# Side-chain swaps in a minibinder against a STAS/SEC14 domain-containing protein

The target was a STAS/SEC14 domain-containing protein.

Target sequence: MLTIIPDLPDHIFGVRASGEVTKDDLQQVLLPGLEKQSEQYKEIYYLLVLETDVQNFTAGAWIQDLIAGIKHLTEWKKIAIVTDQQAVEKFTDIFSYISPGEAKGYKLSELPIAIGWLSHKA

Starting binder sequence: EEEEEEEEELSEEEFEELLEEAEELITDTVESARRSGASSEEWLDAIADAKMKIIKKYLRKLQ

Folding the sequences together gives this model.
């Protein structure tokens, strides 16, 4: 399930992932939210809080995640991935090679730090 | 002229072809990781590698 994180600065779009994450979750929550940020700001500051194991993402969810990444590739300014899972740094390193934006991984206990970093516009 | 678009983005046909490749690669990656008993870390590595390949192909088509 993807749920929108409330009470973030207007330029930040944040979602929390819990339990099973499906294609429909991304199509109904993630993609529309990113589209709105793209339309309004032409730049995307994105917060992903992973409270579930990445194995709980369906293949359809990963495909939709990839579509979102590509669709807005030139618009990503900052991406914070908040999780206690170990391999998130590989995601952020790869992103930094491909896009002019920045991506950082944070532990769940560091969520306030991630939000602070996203709040500072690049 | 038939297909004139600004070259900062792929045509709909090119993007659809990229999505078909992404679907195959991601599905194969997920099934392979499940069958081999991959850990969550190995899953993230495999998915990250698959995303990298597709994104790199997207960027090459933009050039």
């Amino acid at each position: 399930m993807l749920t929108i994180i409330p009470d973030l600065p207007d330029h930040i779009f944040g979602v929390r992932a819990s339990g099973e994450v499906t294609k429909d979750d991304l199509q109904q929550v993630l993609l529309p939210g990113l589209e709105k940020q793209s339309e309004q700001y032409k730049e995307i500051y994105y917060l992903l809080v992973l409270e579930t194991d990445v194995q709980n993402f369906t293949a359809g969810a990963w495909i939709q995640d990839l579509i979102a990444g590509i669709k807005h590739l030139t618009e990503w300014k900052k991406i914070a991935i908040v999780t206690d899972q170990q391999a998130v740094e590989k995601f952020t390193d790869i992103f930094s090679y491909i896009s002019p934006g920045e991506a950082k991984g944070y532990k769940l206990s560091e969520l306030p730090i991630a939000i602070g970093w996203l709040s500072h516009k690049a | 002229e038939e297909e004139e678009e600004e070259e900062e983005e792929l045509s709909e046909e090119e993007f659809e072809e990229l999505l078909e490749e992404a679907e195959e690669l991601i599905t194969d990656t997920v099934e392979s990781a499940r069958r081999s008993g991959a850990s969550s870390e190995e899953w993230l590595d495999a998915i990250a590698d698959a995303k990298m390949k597709i994104i790199k192909k997207y960027l090459r088509k933009l050039q």

All structures and effects on binding described here were computed, and none was measured.

## The faces of the two helices

The first mutant changed binder Ile55 to Leu and was predicted to be about as effective a binder as the reference, meaning the best design so far. On helix 2, Ile55 lay against target Leu66 and Ile98. Leucine kept both and reached target Ile70, while binder Asp49 lost its salt bridge to target Lys90. This greasy patch apparently accepted either isomer, and the starting design remained the reference.

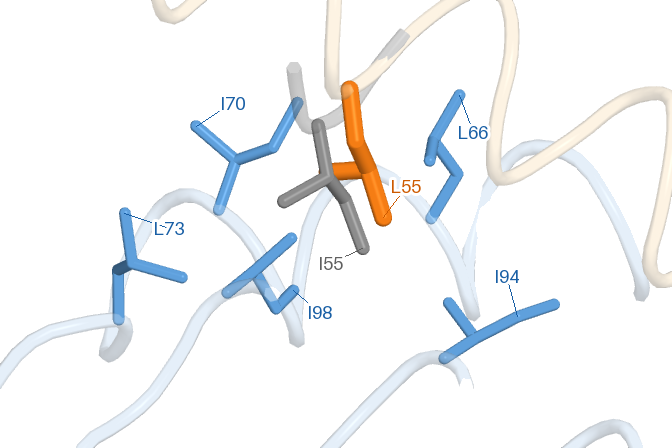
Ile55 to Leu near target Leu66, Ile70 and Ile98, with the old side chain gray, the new one orange and target residues blue. The close-ups each come from a single predicted structure, whose polar contacts are dashed; only those that persist from model to model count as bonds in the text.

The mutant combining Ala22 to Val with Val30 to Arg was modelled as binding far less tightly. On helix 1, Ala22 had grazed target Ile63 and Leu66, and Val30 had rested on target Ala59. The mutant could not be placed reliably on the target, so its contacts were unknown. Extra bulk or charge against a nonpolar surface may have been responsible, but neither swap was tested alone.

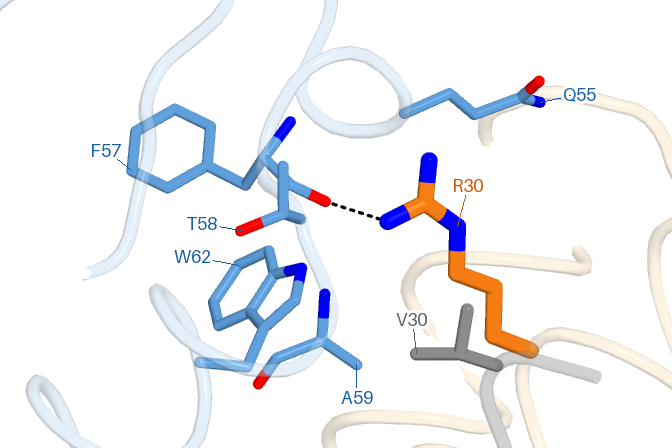
Val30 to Arg near target Gln55, Phe57, Ala59 and Trp62.

With Trp43 to Glu and Ala48 to Arg, predicted affinity rose. Early in helix 2, Trp43 had leaned on target Gln55, whereas glutamate hydrogen-bonded to it, plausibly a better match for an amide. Ala48 had touched target Lys90 and Phe91; the longer arginine lay against target Ile94.

Binder Arg34 also gained contact with target Gln55 and hydrogen bonds to the backbone there and at Phe57. Binder Asp49 lost its bridge to target Lys90, and binder Met52 left target Ile94. The credit could not be divided, and both swaps entered the reference.

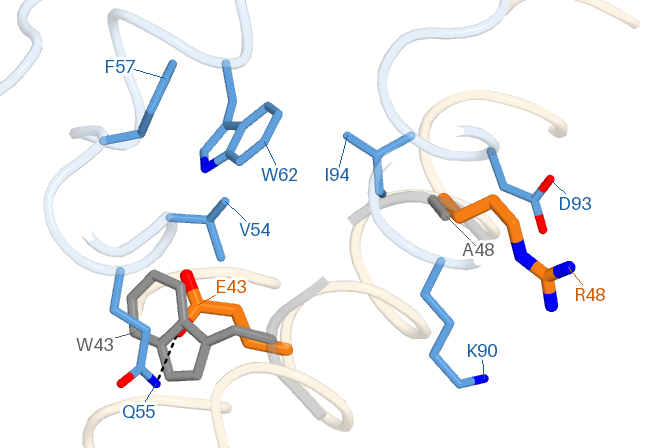
Trp43 to Glu and Ala48 to Arg near target Gln55, Trp62, Lys90 and Ile94.

Asp45 to Arg made a stronger predicted binder. The aspartate, on helix 2, had formed a salt bridge with target Lys90, while arginine settled against target Phe91. Binder Glu41, Leu44 and Ile55 gained contacts with target Phe91, Val88 and Tyr97, respectively. Broader packing may have outweighed the lost ion pair, since salt bridges exposed to water often contribute little. Arg45 was carried forward.

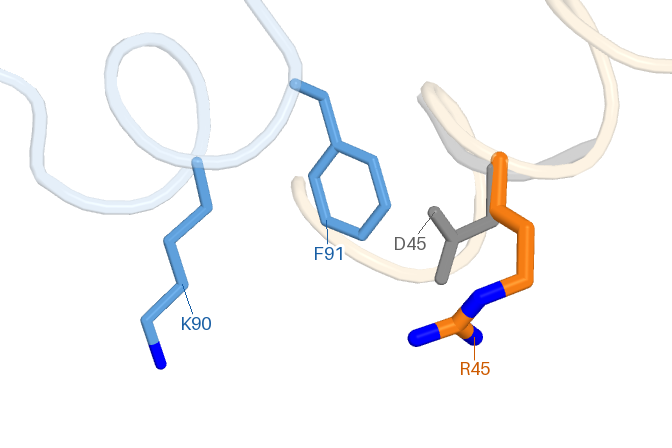
Asp45 to Arg beside target Lys90 and Phe91.

The mutant with Glu23 to Ser and Tyr58 to Arg was expected to bind far less tightly than the reference. Position 23, on helix 1, still touched target Ile63. Late in helix 2, Tyr58 had covered target Ile70 and Leu73, but arginine found no lasting partner. Binder Ser40, Glu41 and Leu44 also lost interactions, and binder Arg45 came near the similarly charged target Lys90. Uncovering the hydrophobic patch was a plausible cause, though Ser23 may have shared the blame.

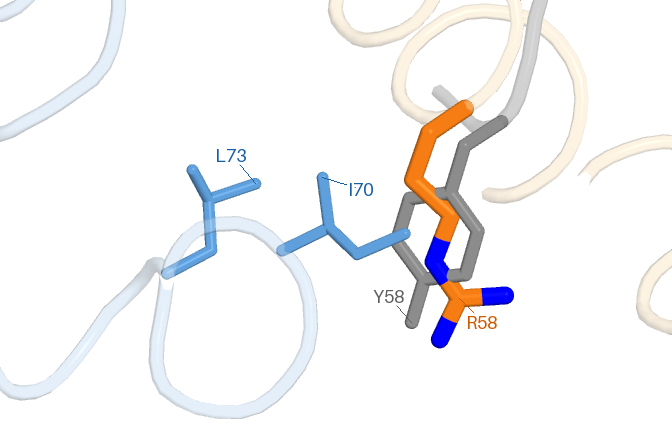
Tyr58 to Arg beside target Ile70 and Leu73.

As a result of Ala22 to Gly, computed affinity fell. Alanine had brushed target Ile63 and Leu66, and glycine brushed only the latter, while binder Phe15 gained contact with target Ile70. These small shifts explained little. Glycine's flexibility may instead have destabilized helix 1, and the reference kept alanine.

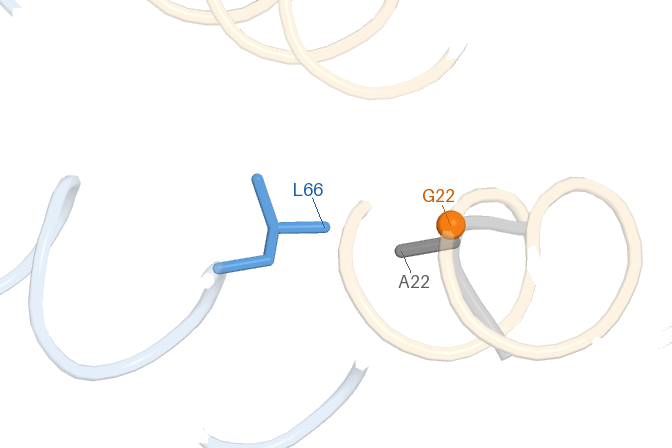
Ala22 to Gly beside target Leu66.

## Around target Trp62 and Gln55

Ile47 to Val together with Lys51 to Gln gave a stronger binder in the predictions. In the middle of helix 2, Ile47 had touched target Trp62 and Ile94; valine kept only Trp62. Lys51 had formed a salt bridge with target Asp65, lain against target Leu66 and Tyr97, and hydrogen-bonded to the target backbone at Ile94. Glutamine kept the Leu66 contact and hydrogen-bonded to Asp65 and the backbone of Trp62.

A neutral amide is generally easier to bury than a charge, which may have suited this largely hydrophobic site, though the swaps were not separated. Elsewhere, among other shifts, binder Leu44 replaced Glu41 against target Phe91, and binder Arg45 approached target Lys90. Both swaps joined the reference.

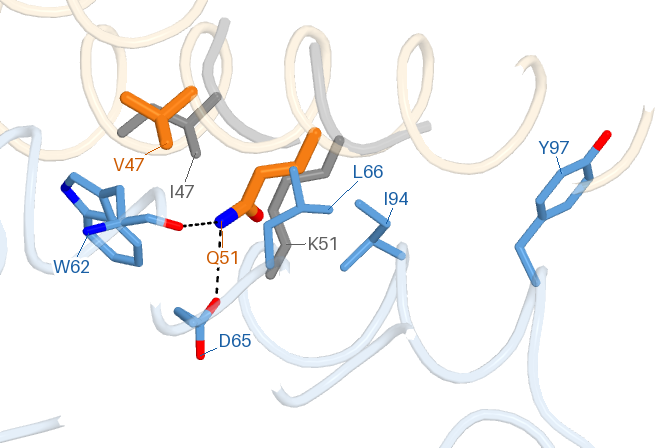
Ile47 to Val and Lys51 to Gln among target Trp62, Asp65, Leu66, Ile94 and Tyr97.

The Ile26 to Leu mutant was modelled as binding about as tightly as the reference. From helix 1, isoleucine had touched target Ala59, Trp62 and Ile63, whereas leucine retained only Ile63. The narrower footprint carried no clear cost, perhaps because the side chain remained hydrophobic and equal in size. The swap was not kept.

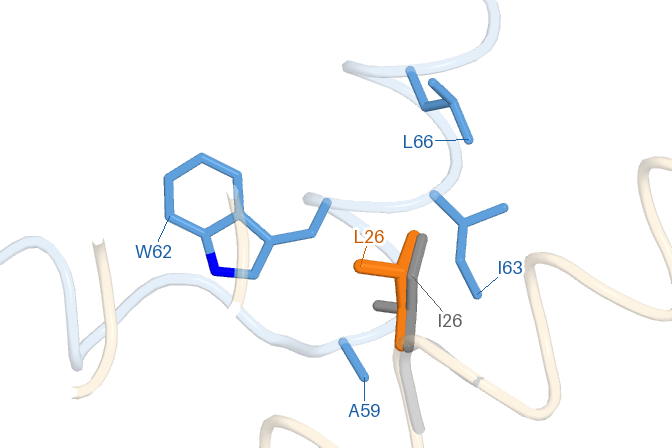
Ile26 to Leu near target Ala59, Trp62 and Ile63.

With Ser40 to Leu, predicted affinity dropped. At the start of helix 2, serine had hydrogen-bonded to target Asp53 and Gln55. Leucine merely pressed against target Val54 and Gln55, and binder Glu43 lost its packing against that glutamine. This polar edge seemed better served by a small hydroxyl-bearing side chain than by a hydrocarbon.

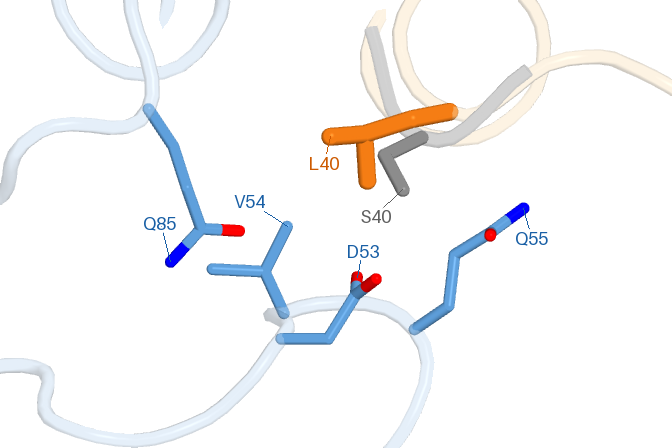
Ser40 to Leu near target Asp53, Val54 and Gln55.

## The acidic tail and outer surface

The mutant with Glu7 to Val and Glu8 to Ala was predicted to be about as effective as the reference. Both positions lay in the binder's N-terminal loop and had no persistent contact with the target before or after, which probably explained the indifference. Neither swap was retained.

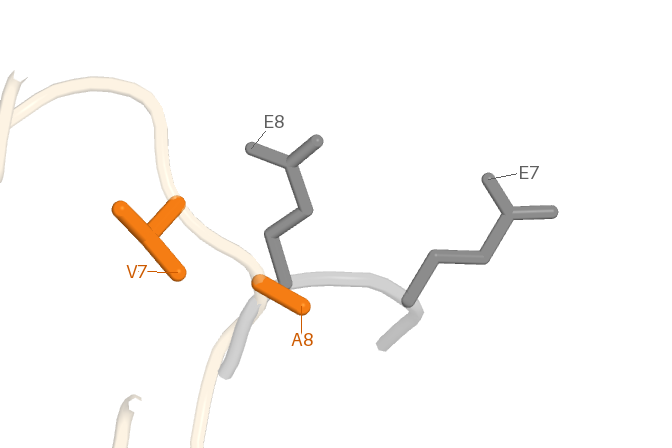
Glu7 to Val and Glu8 to Ala, with the old binder laid onto the new pose and no target residue near enough to draw.

Pairing Glu8 to Ala with Lys53 to His left modelled binding about as tight as before. Although position 53 belonged to helix 2, neither lysine nor histidine there engaged the target consistently, and position 8 again stayed clear. Binder Lys56 lost contact with target Tyr97 without evident penalty. The reference was unchanged.

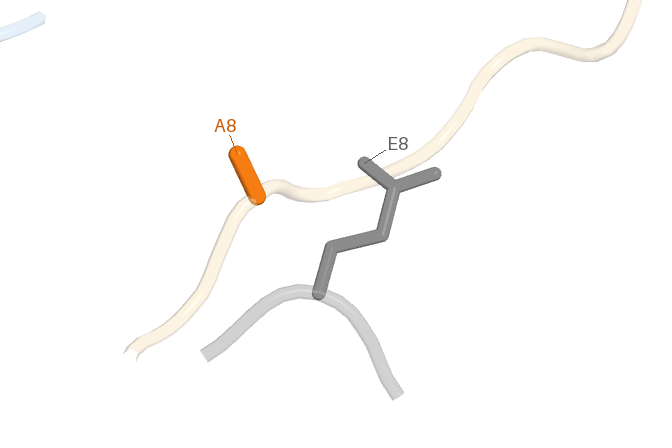
Glu8 to Ala, with no target residue close enough to show.

## The hydrophobic surface and its surroundings

As a result of Leu19 to Ser and Lys56 to Asn, computed affinity declined. Leu19, on helix 1, had sat against target Ile67, and Lys56, on helix 2, against target Tyr97. Both shorter replacements only skimmed those partners, and a new salt bridge from binder Glu41 to target Lys90 did not compensate. Because the previous mutant had tolerated losing the Lys56 contact, the leucine was the likelier loss to matter.

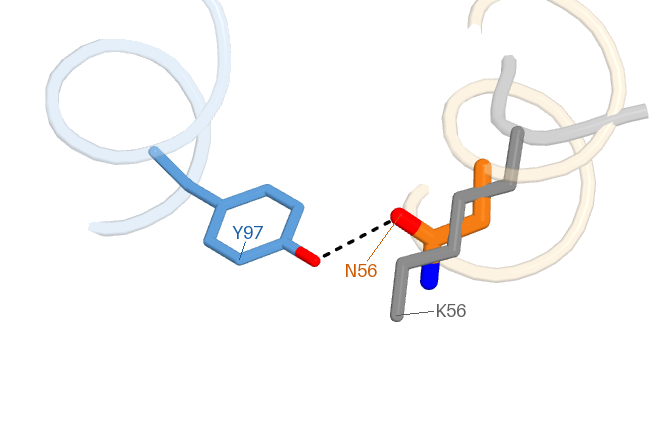
Lys56 to Asn beside target Tyr97.

Leu19 to Glu with Met52 to Val made a weaker predicted binder. Glutamate still reached target Ile67, but brought a charge to a nonpolar partner. On helix 2, Met52 had spanned target Ile94 and Tyr97, while valine reached only Ile94. Either the mismatch in polarity or the shorter reach could have accounted for the result.

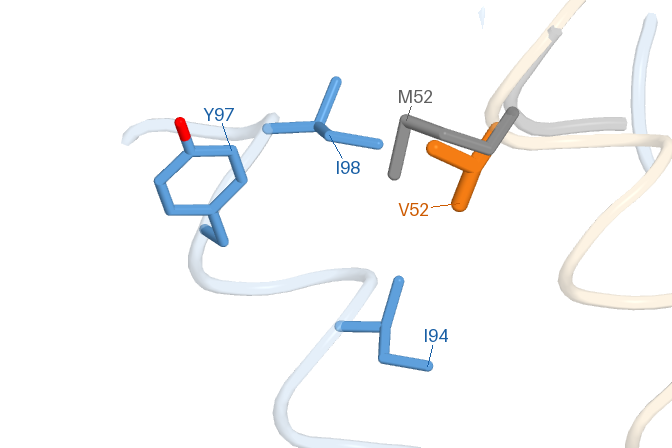
Met52 to Val near target Ile94, Tyr97 and Ile98.

The mutant carrying Val47 to Ala and Ile55 to Val was expected to bind less tightly than the reference. Position 47 still touched target Trp62, which binder Arg48 now also met. Ile55 had contacted target Leu66, Ile70 and Ile98, but valine held only Ile98. Since leucine had been tolerated earlier, position 55 seemed to need size more than one exact shape, although Ala47 could also have contributed.

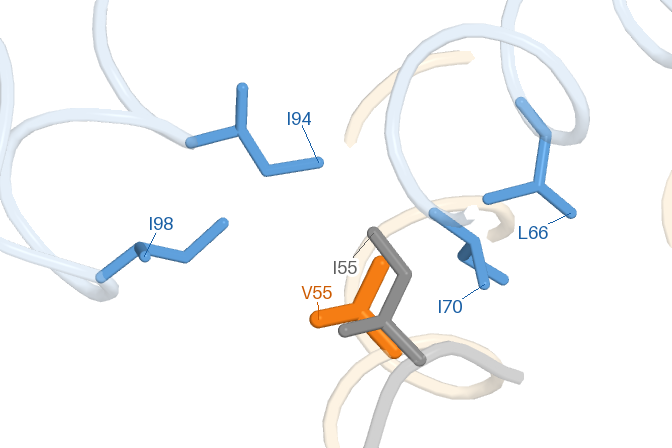
Ile55 to Val among target Leu66, Ile70, Ile94 and Ile98.

With Glu8 to Ala alone, predicted affinity was essentially neither gained nor lost. Neither side chain made lasting contact from the binder's tail. This suggested that the earlier pairs containing this swap had not concealed opposing effects.

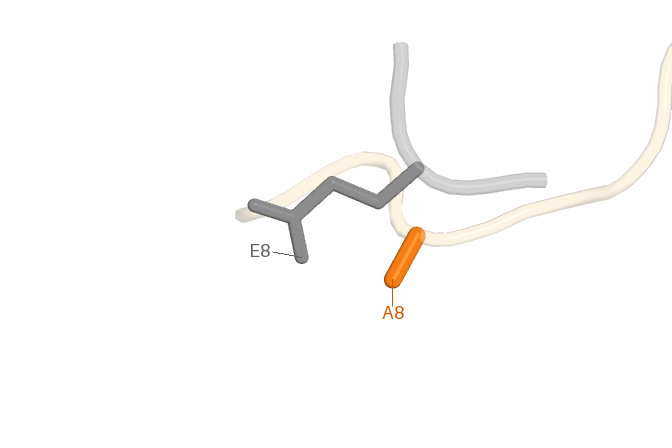
Glu8 to Ala, too far from the target for any of its residues to be drawn.

Glu23 to Lys with Arg45 to Ala made a far weaker binder in the predictions. Lysine kept the glutamate's contact with target Ile63. Alanine removed the positive charge near target Lys90 but found no partner, and binder Glu43 and Leu44 lost their packing against target Gln55 and Phe91, respectively. Relieving an apparent repulsion was therefore no guarantee of improvement. The contacts did not fully explain so large a loss or show which swap caused it.

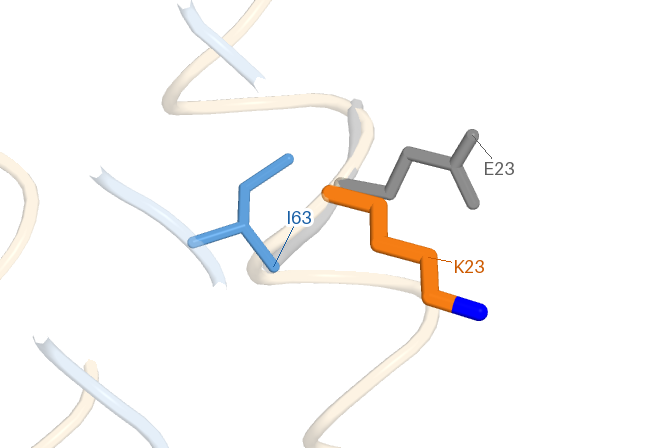
Glu23 to Lys beside target Ile63.

## The whole interface

The best design carried Trp43 to Glu, Asp45 to Arg, Ile47 to Val, Ala48 to Arg and Lys51 to Gln, all on helix 2. It was predicted to bind far better than the starting design, with a confidently modelled interface.

Final binder sequence: EEEEEEEEELSEEEFEELLEEAEELITDTVESARRSGASSEEELRAVRDAQMKIIKKYLRKLQ

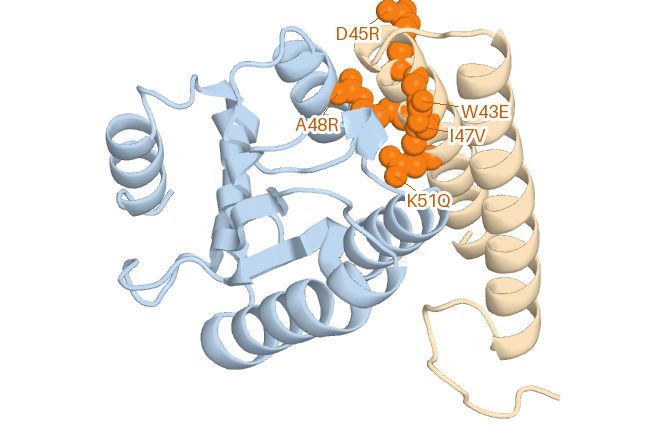
The final complex, with the target pale blue, the binder pale orange and side chains that differ from the start as orange spheres.

The predictions favored nonpolar cover for the target's hydrophobic helices. Binder Leu19 and Ile26 supplied it at target Ile67 and Ile63, binder Leu44 and Val47 at target Trp62, and binder Met52, Ile55 and Tyr58 across target Ile94, Ile98, Leu66 and Ile70. Leucine served about as well as isoleucine at binder positions 26 and 55.

The favored design also met polar groups with hydrogen bonds, from binder Arg34, Ser40 and Glu43 around target Gln55, binder Gln51 to target Asp65, and binder Arg48 to the target backbone at Lys90 and Phe91. Arginine over aspartate at binder position 45 was the only gain isolated by a single swap, and changes to the tail made little difference.

The predictions disfavored Gly22 and Leu40 in the binder. On the less direct evidence of paired swaps, they also argued against polar residues at 19, replacing Glu23 or Tyr58, alanine at 45 or 47, valine at 52 or 55, and Val22 combined with Arg30.